Student: The target is a nuclear transport factor 2 family protein from Burkholderiales, possibly just one domain of it, and the binder is a nanobody.

Target sequence: MSPKEIVEAWHVTWRTDVAEANKLYLAENVKVLLPGAKAVVGWEAANAHFLRVAAGLNAQTLIMDPAYIVSISEGNKVARRFWLDIESTDGRKCEMFVFNFYIVEDGKIVHFEEHFDTYARAGSTDLSAYRKDHDPKAWIIH

Starting nanobody: QVQLQESGGGLVQAGGSLRLSCAASGSISSSAIVGWYRQAPGKQREFVAISYESILVYAGSVKGRFTISRDNAKNTVYLQMNSLEPEDTAVYYCNVIQKNSQYWGQGTQVTVSA

Where do they meet?

Tutor: Mainly along the target's helical stretch from Glu5 to Thr16, with Asp17, Glu20 and Tyr25 beyond it and Asp65 and Pro66 alongside. Numbering runs sequentially along each chain, without an antibody scheme. All structures and binding effects here are predicted from computer models, not measured.

Student: Each variant is compared with the best design so far, initially the starting one. What does Y52F in CDR2 do?

Tutor: Predicted binding is about unchanged. The binder's Tyr52 lies against the target's Glu8, Val12 and Pro66. Phenylalanine keeps the ring and drops the hydroxyl, which suggests the hydroxyl matters little at this stage, though the variant's placement is uncertain. Tyrosine stays.

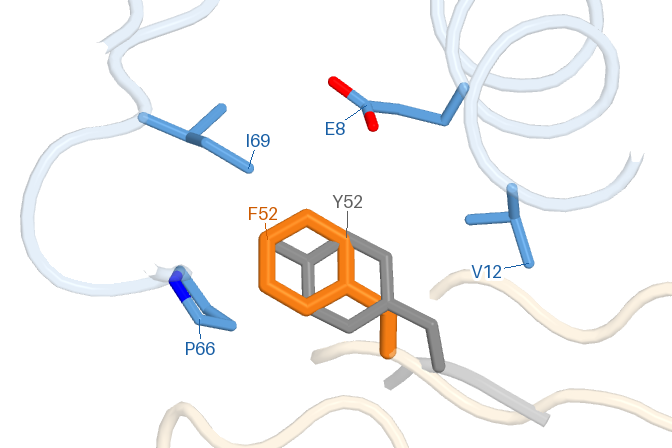
Y52F near target Glu8, Val12, Pro66 and Ile69, with the old side chain gray, the new one orange and target residues blue. Each close-up shows one of several predicted models, with close polar atoms joined by dashes; the description keeps to bonds found in a majority of the models.

Student: And I50V, also in CDR2?

Tutor: It makes no real difference to the prediction. Valine is a carbon smaller but still meets the target's Val12, so either branched hydrophobic residue seems to serve. Ile50 is retained.

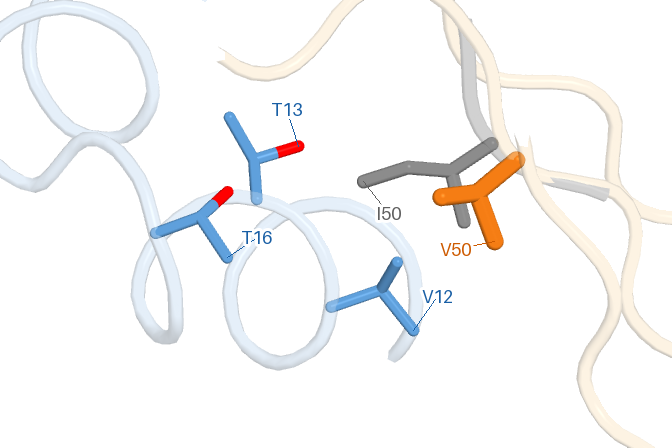
I50V beside target Val12, Thr13 and Thr16.

Student: What about I50Y/V57P/K99R?

Tutor: That is a predicted loss, with no reliable binding geometry. Originally, binder Ile50 meets target Val12, binder Val57 meets target Ala9 and Tyr25, and the backbone of binder Lys99 hydrogen-bonds to target Asp65. Tyrosine might crowd the helix or proline distort the binder's strand, but the swaps can't be judged separately.

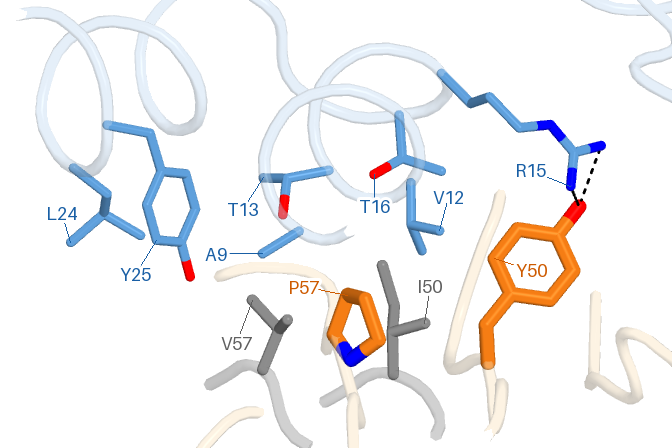
I50Y and V57P with target Ala9, Val12, Thr13 and Tyr25.

Student: How does S31M in CDR1 fare?

Tutor: It gives a predicted loss. The binder's Ser31 only grazes the target's Pro66. Methionine offers more hydrophobic surface, but the model can't place this variant dependably, so the contacts leave the loss unexplained.

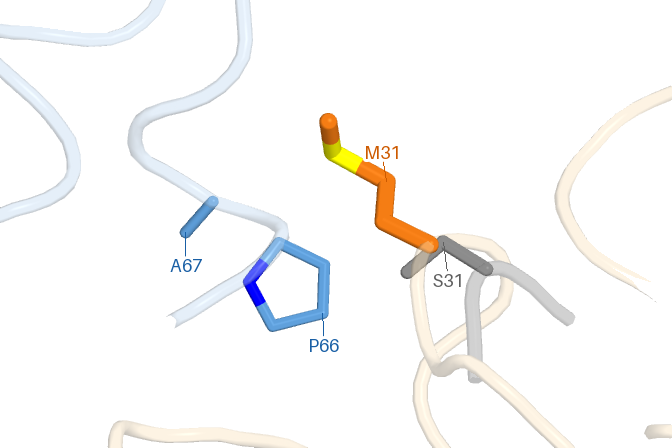
S31M near target Pro66 and Ala67.

Student: What happens with Y52M/I55K/S101N?

Tutor: The prediction is a loss, and the docking is unclear. The binder gives up the Tyr52 ring and Ile55, which rests on target Glu5, Glu8 and Ala9; its Ser101 hardly reaches target Ile63. Lysine might seem suited to those glutamates, but any attraction fails to rescue this combination.

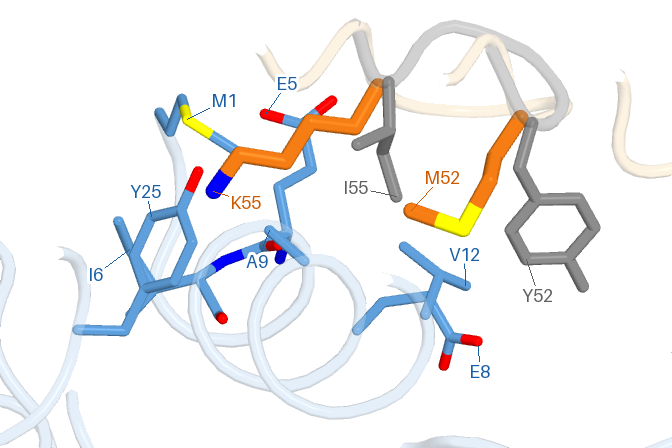
Y52M and I55K, laid onto the earlier design's pose, with target Glu5, Glu8, Ala9 and Val12.

Student: And I33L/N95R, in CDR1 and CDR3?

Tutor: Another predicted loss. Beforehand, binder Ile33 contacts target Pro66, and binder Asn95 brushes target Arg15. A new arginine near Arg15 could be repelled, though with an uncertain pose and a second swap that is only a guess.

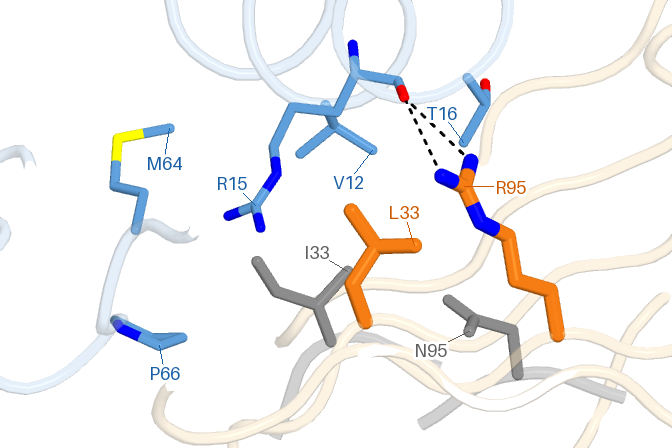
I33L and N95R with target Val12, Arg15, Thr16 and Pro66.

Student: What does I33W/I50M/Q102G bring?

Tutor: A predicted loss, without a trustworthy pose. The binder's branched side chains against target Pro66 and Val12 become a bulky ring and a flexible chain. Glycine also lacks the amide through which binder Gln102 hydrogen-bonds to target Arg15. Any of these could be costly.

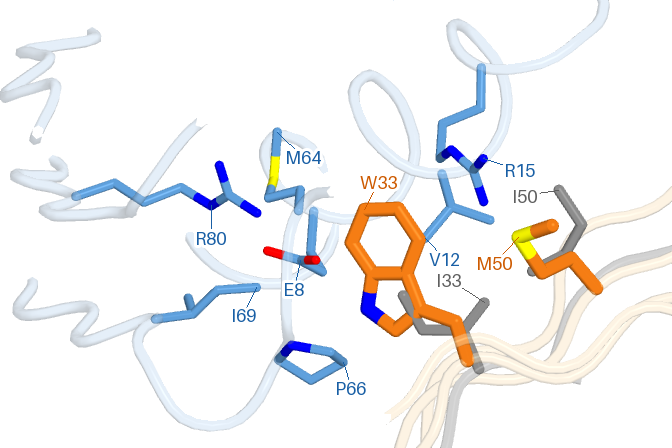
I33W and I50M with target Val12, Arg15, Met64 and Pro66.

Student: How about I55Q/A59Y in CDR2?

Tutor: The pair comes out as a predicted loss. Glutamine puts a polar group where binder Ile55 covers target Ala9 and the neighboring glutamates, while tyrosine adds bulk where binder Ala59 just skims target Glu20. The new contacts are too uncertain to say which matters.

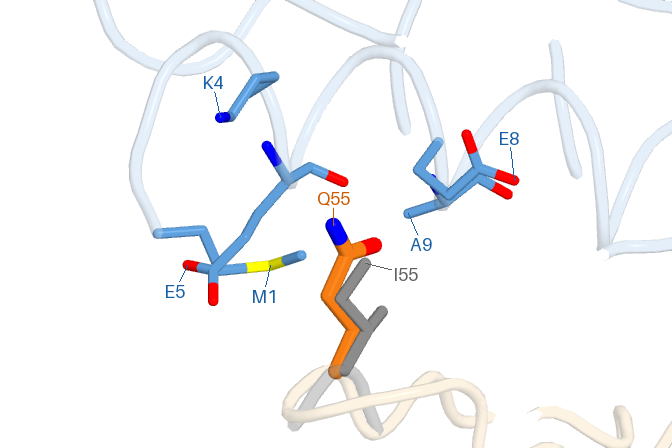
I55Q, laid onto the earlier design's pose, with target Glu5, Glu8 and Ala9.

Student: And S31N/I55L/Q102R?

Tutor: This too is a predicted loss, with no settled pose. Binder position 31 stays polar near target Pro66, and leucine keeps position 55 hydrophobic but changes its shape. Arginine at 102 replaces a hydrogen-bond partner of target Arg15 with a like charge, a plausible but unproven cause.

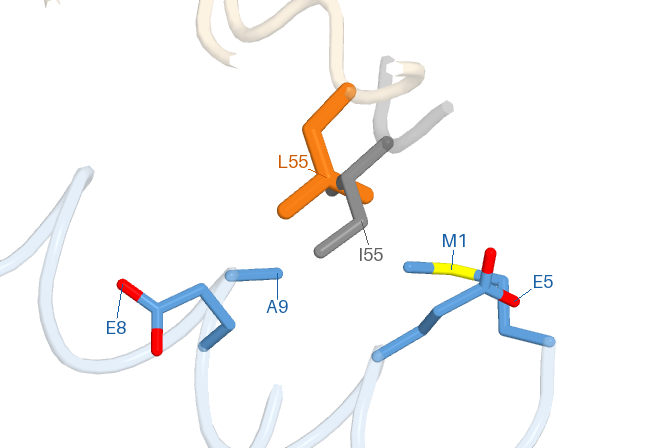
I55L beside target Glu5, Glu8 and Ala9.

Student: What comes of V57I/S101T?

Tutor: Predicted binding holds level. Binder Ile57 keeps valine's contact with target Ala9 but not with Tyr25, and Thr101 loses serine's faint touch on target Ile63. These conservative swaps appear tolerated, but neither is carried forward.

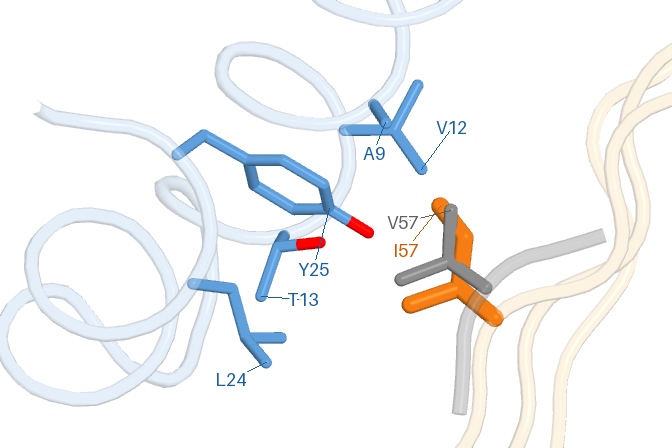
V57I with target Ala9, Thr13, Leu24 and Tyr25.

Student: What about I50T/S54G?

Tutor: The result is a predicted loss, and the pose is doubtful. Threonine brings a hydroxyl to the binder's hydrophobic contact with target Val12, and glycine removes Ser54's hydrogen bond to target Glu5. Since the similarly sized valine is tolerated at 50, polarity may be the trouble, although glycine could also loosen the loop.

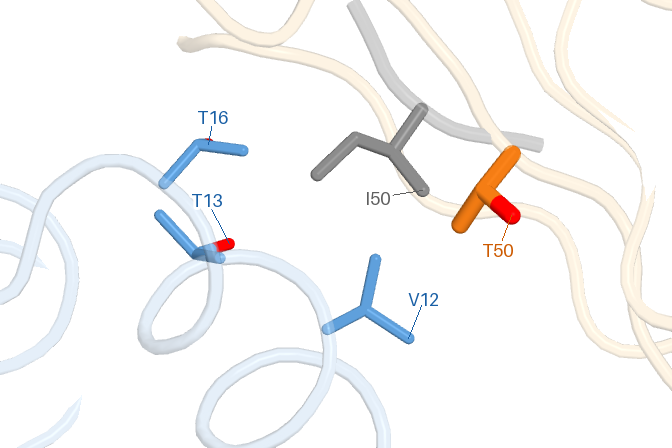
I50T beside target Val12, Thr13 and Thr16.

Student: And S31E/V57A?

Tutor: A predicted loss follows. Glutamate adds charge near target Pro66, and alanine trims the binder side chain that reaches target Ala9 and Tyr25. Lost packing is a reasonable suspicion, but there is no dependable pose to check it against.

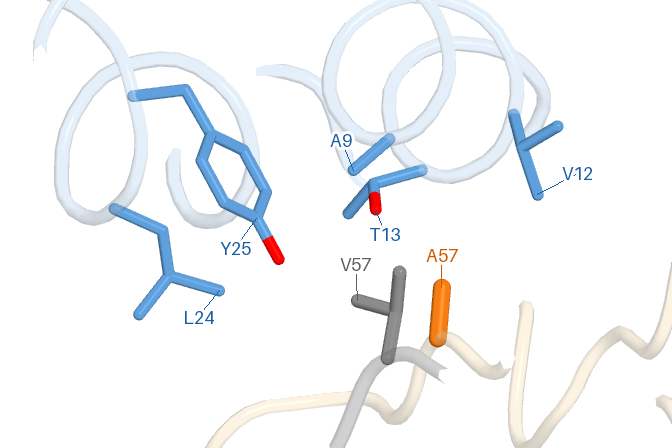
V57A with target Ala9, Leu24 and Tyr25.

Student: What does S31F/N95L/K99G do?

Tutor: It produces a large predicted gain and becomes the best design so far. Binder Phe31 rests on target Pro66, which serine only grazed. Leu95 sits against target Thr16, where asparagine merely brushed Arg15. The backbone at binder position 99 now hydrogen-bonds to target Arg15 instead of Asp65.

The whole pose shifts. Binder Ile33 and Tyr52 leave target Pro66, with Ile33 meeting Arg15 and Tyr52 hydrogen-bonding to the Met64 backbone. Binder Ile50 picks up target Thr13, and Ser54 lets go of Glu5. Aromatic rings pair well with proline, leucine suits threonine's methyl group, and glycine allows unusual backbone angles. Each may help, but the gain belongs to the set.

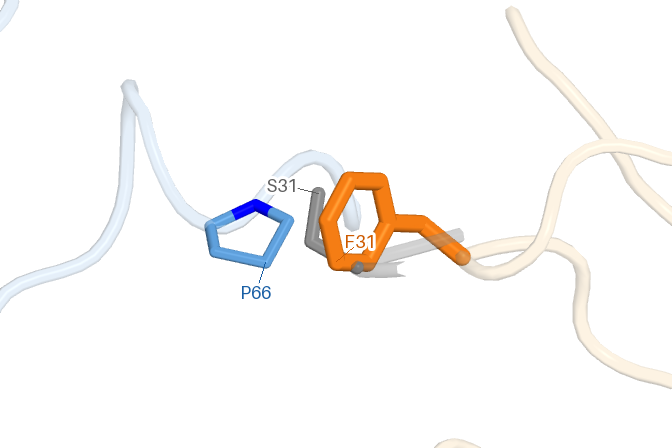
S31F next to target Pro66.

Student: On that design, what does V57L do?

Tutor: It causes a large predicted loss. Binder Val57 fits against target Ala9 and Tyr25, while the leucine variant has no convincing pose. Valine and isoleucine branch right beside the backbone, and leucine branches farther out. Isoleucine's earlier tolerance, though in a different design, suggests that shape matters here beyond hydrophobicity.

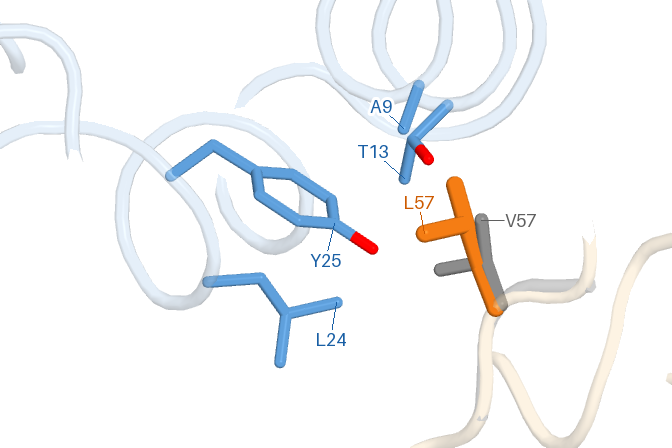
V57L, laid onto the earlier design's pose, with target Ala9, Thr13, Leu24 and Tyr25.

Student: And F31V/L95H/N100L?

Tutor: The predicted loss is large. Binder Val31 still reaches target Pro66, as Tyr52 now does again, but His95 scarcely meets target Thr16. Leu100 trades asparagine's hydrogen bond to target Thr61 for contact with Ile63. The binder also loses Ile50's contact with Thr13 and Gly99's bond to Arg15. A looser hold on the helix may explain the result.

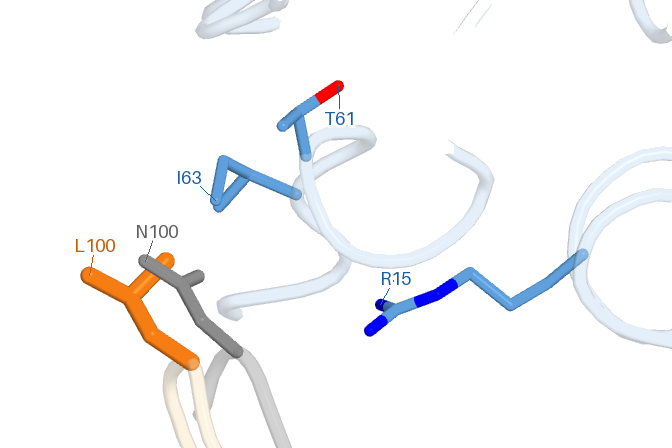
N100L with target Arg15, Thr61 and Ile63.

Student: How does V34M/S54T turn out?

Tutor: It is a predicted gain, and both swaps join the best design so far. Neither binder position touches the target steadily, before or after, so contacts don't explain it. An effect on how CDR1 and CDR2 are held is conceivable.

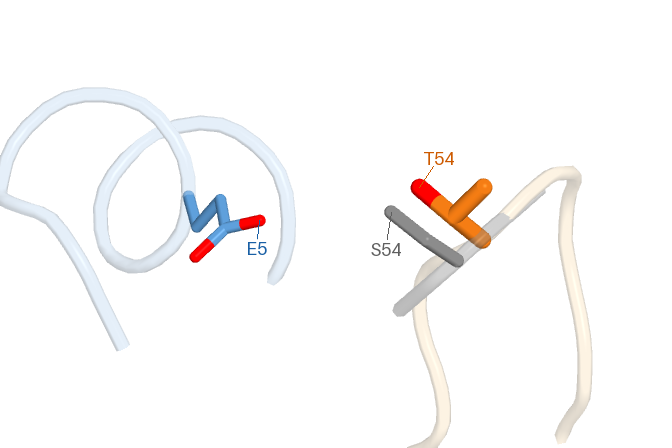
S54T near target Glu5.

Student: What about F31S/I33T/Y52N?

Tutor: That brings a large predicted loss and no credible pose. In the best design so far, binder Phe31 covers target Asp65 and Pro66, and Ile33 meets Val12 and Arg15. Tyr52 lies against Glu8, Val12 and Met64, bonding to the Met64 backbone. Smaller polar replacements probably strip away much of this packing, though their individual shares are unknown.

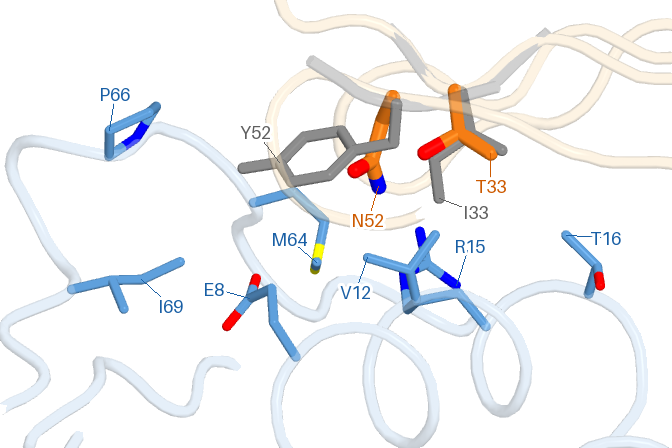
Y52N and I33T, laid onto the earlier design's pose, with target Glu8, Val12, Arg15 and Met64.

Student: And S29D in CDR1?

Tutor: A predicted gain, so it is kept. Neither serine nor aspartate makes a lasting target contact, although binder Ile33 now also reaches target Thr16. The effect is presumably indirect, perhaps through the loop's shape.

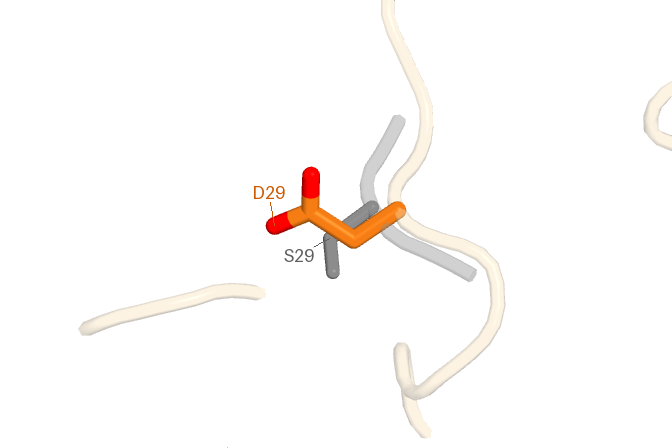
S29D, with no target residue close enough to be drawn.

Student: Which design is best overall?

Tutor: The one carrying S29D/S31F/V34M/S54T/N95L/K99G, a large predicted gain over the start, with a confidently modelled interface.

Final nanobody: QVQLQESGGGLVQAGGSLRLSCAASGSIDSFAIMGWYRQAPGKQREFVAISYETILVYAGSVKGRFTISRDNAKNTVYLQMNSLEPEDTAVYYCLVIQGNSQYWGQGTQVTVSA

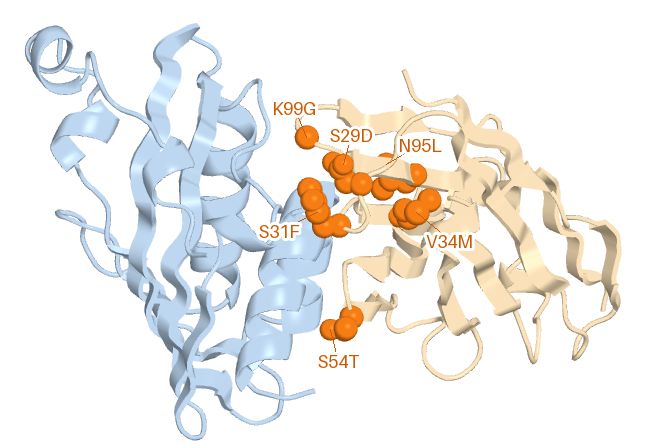
The final complex, with the target pale blue, the binder pale orange and side chains that differ from the start as orange spheres.

Student: So what does this target want from a binder?

Tutor: The predictions favor hydrophobic cover along its helix. Binder Ile33, Ile50, Leu95 and Ile97 together cover target Val12, Thr13, Arg15 and Thr16. Ile55 lies over Glu5, Glu8 and Ala9, and the compact, branched Val57 fits against Ala9 and Tyr25.

They also favor aromatic residues around that patch: binder Phe31 on target Asp65 and Pro66, Tyr52 between Val12 and Met64, and framework Phe47 on Thr13 and Glu20. Hydrogen bonds join binder Tyr52 to the target's Met64 backbone, Tyr37 to Asp17 and the Thr16 backbone, and the Gly99 backbone to Arg15. Away from direct contact, they favor Asp29 and the Met34 and Thr54 pair, for unclear reasons.

The clearest swaps to avoid are leucine at 57 and methionine at 31, each a predicted loss on its own. More tentatively, since the evidence comes from combined swaps, the predictions argue against making the packing residues smaller or polar, and against placing arginine near the target's Arg15.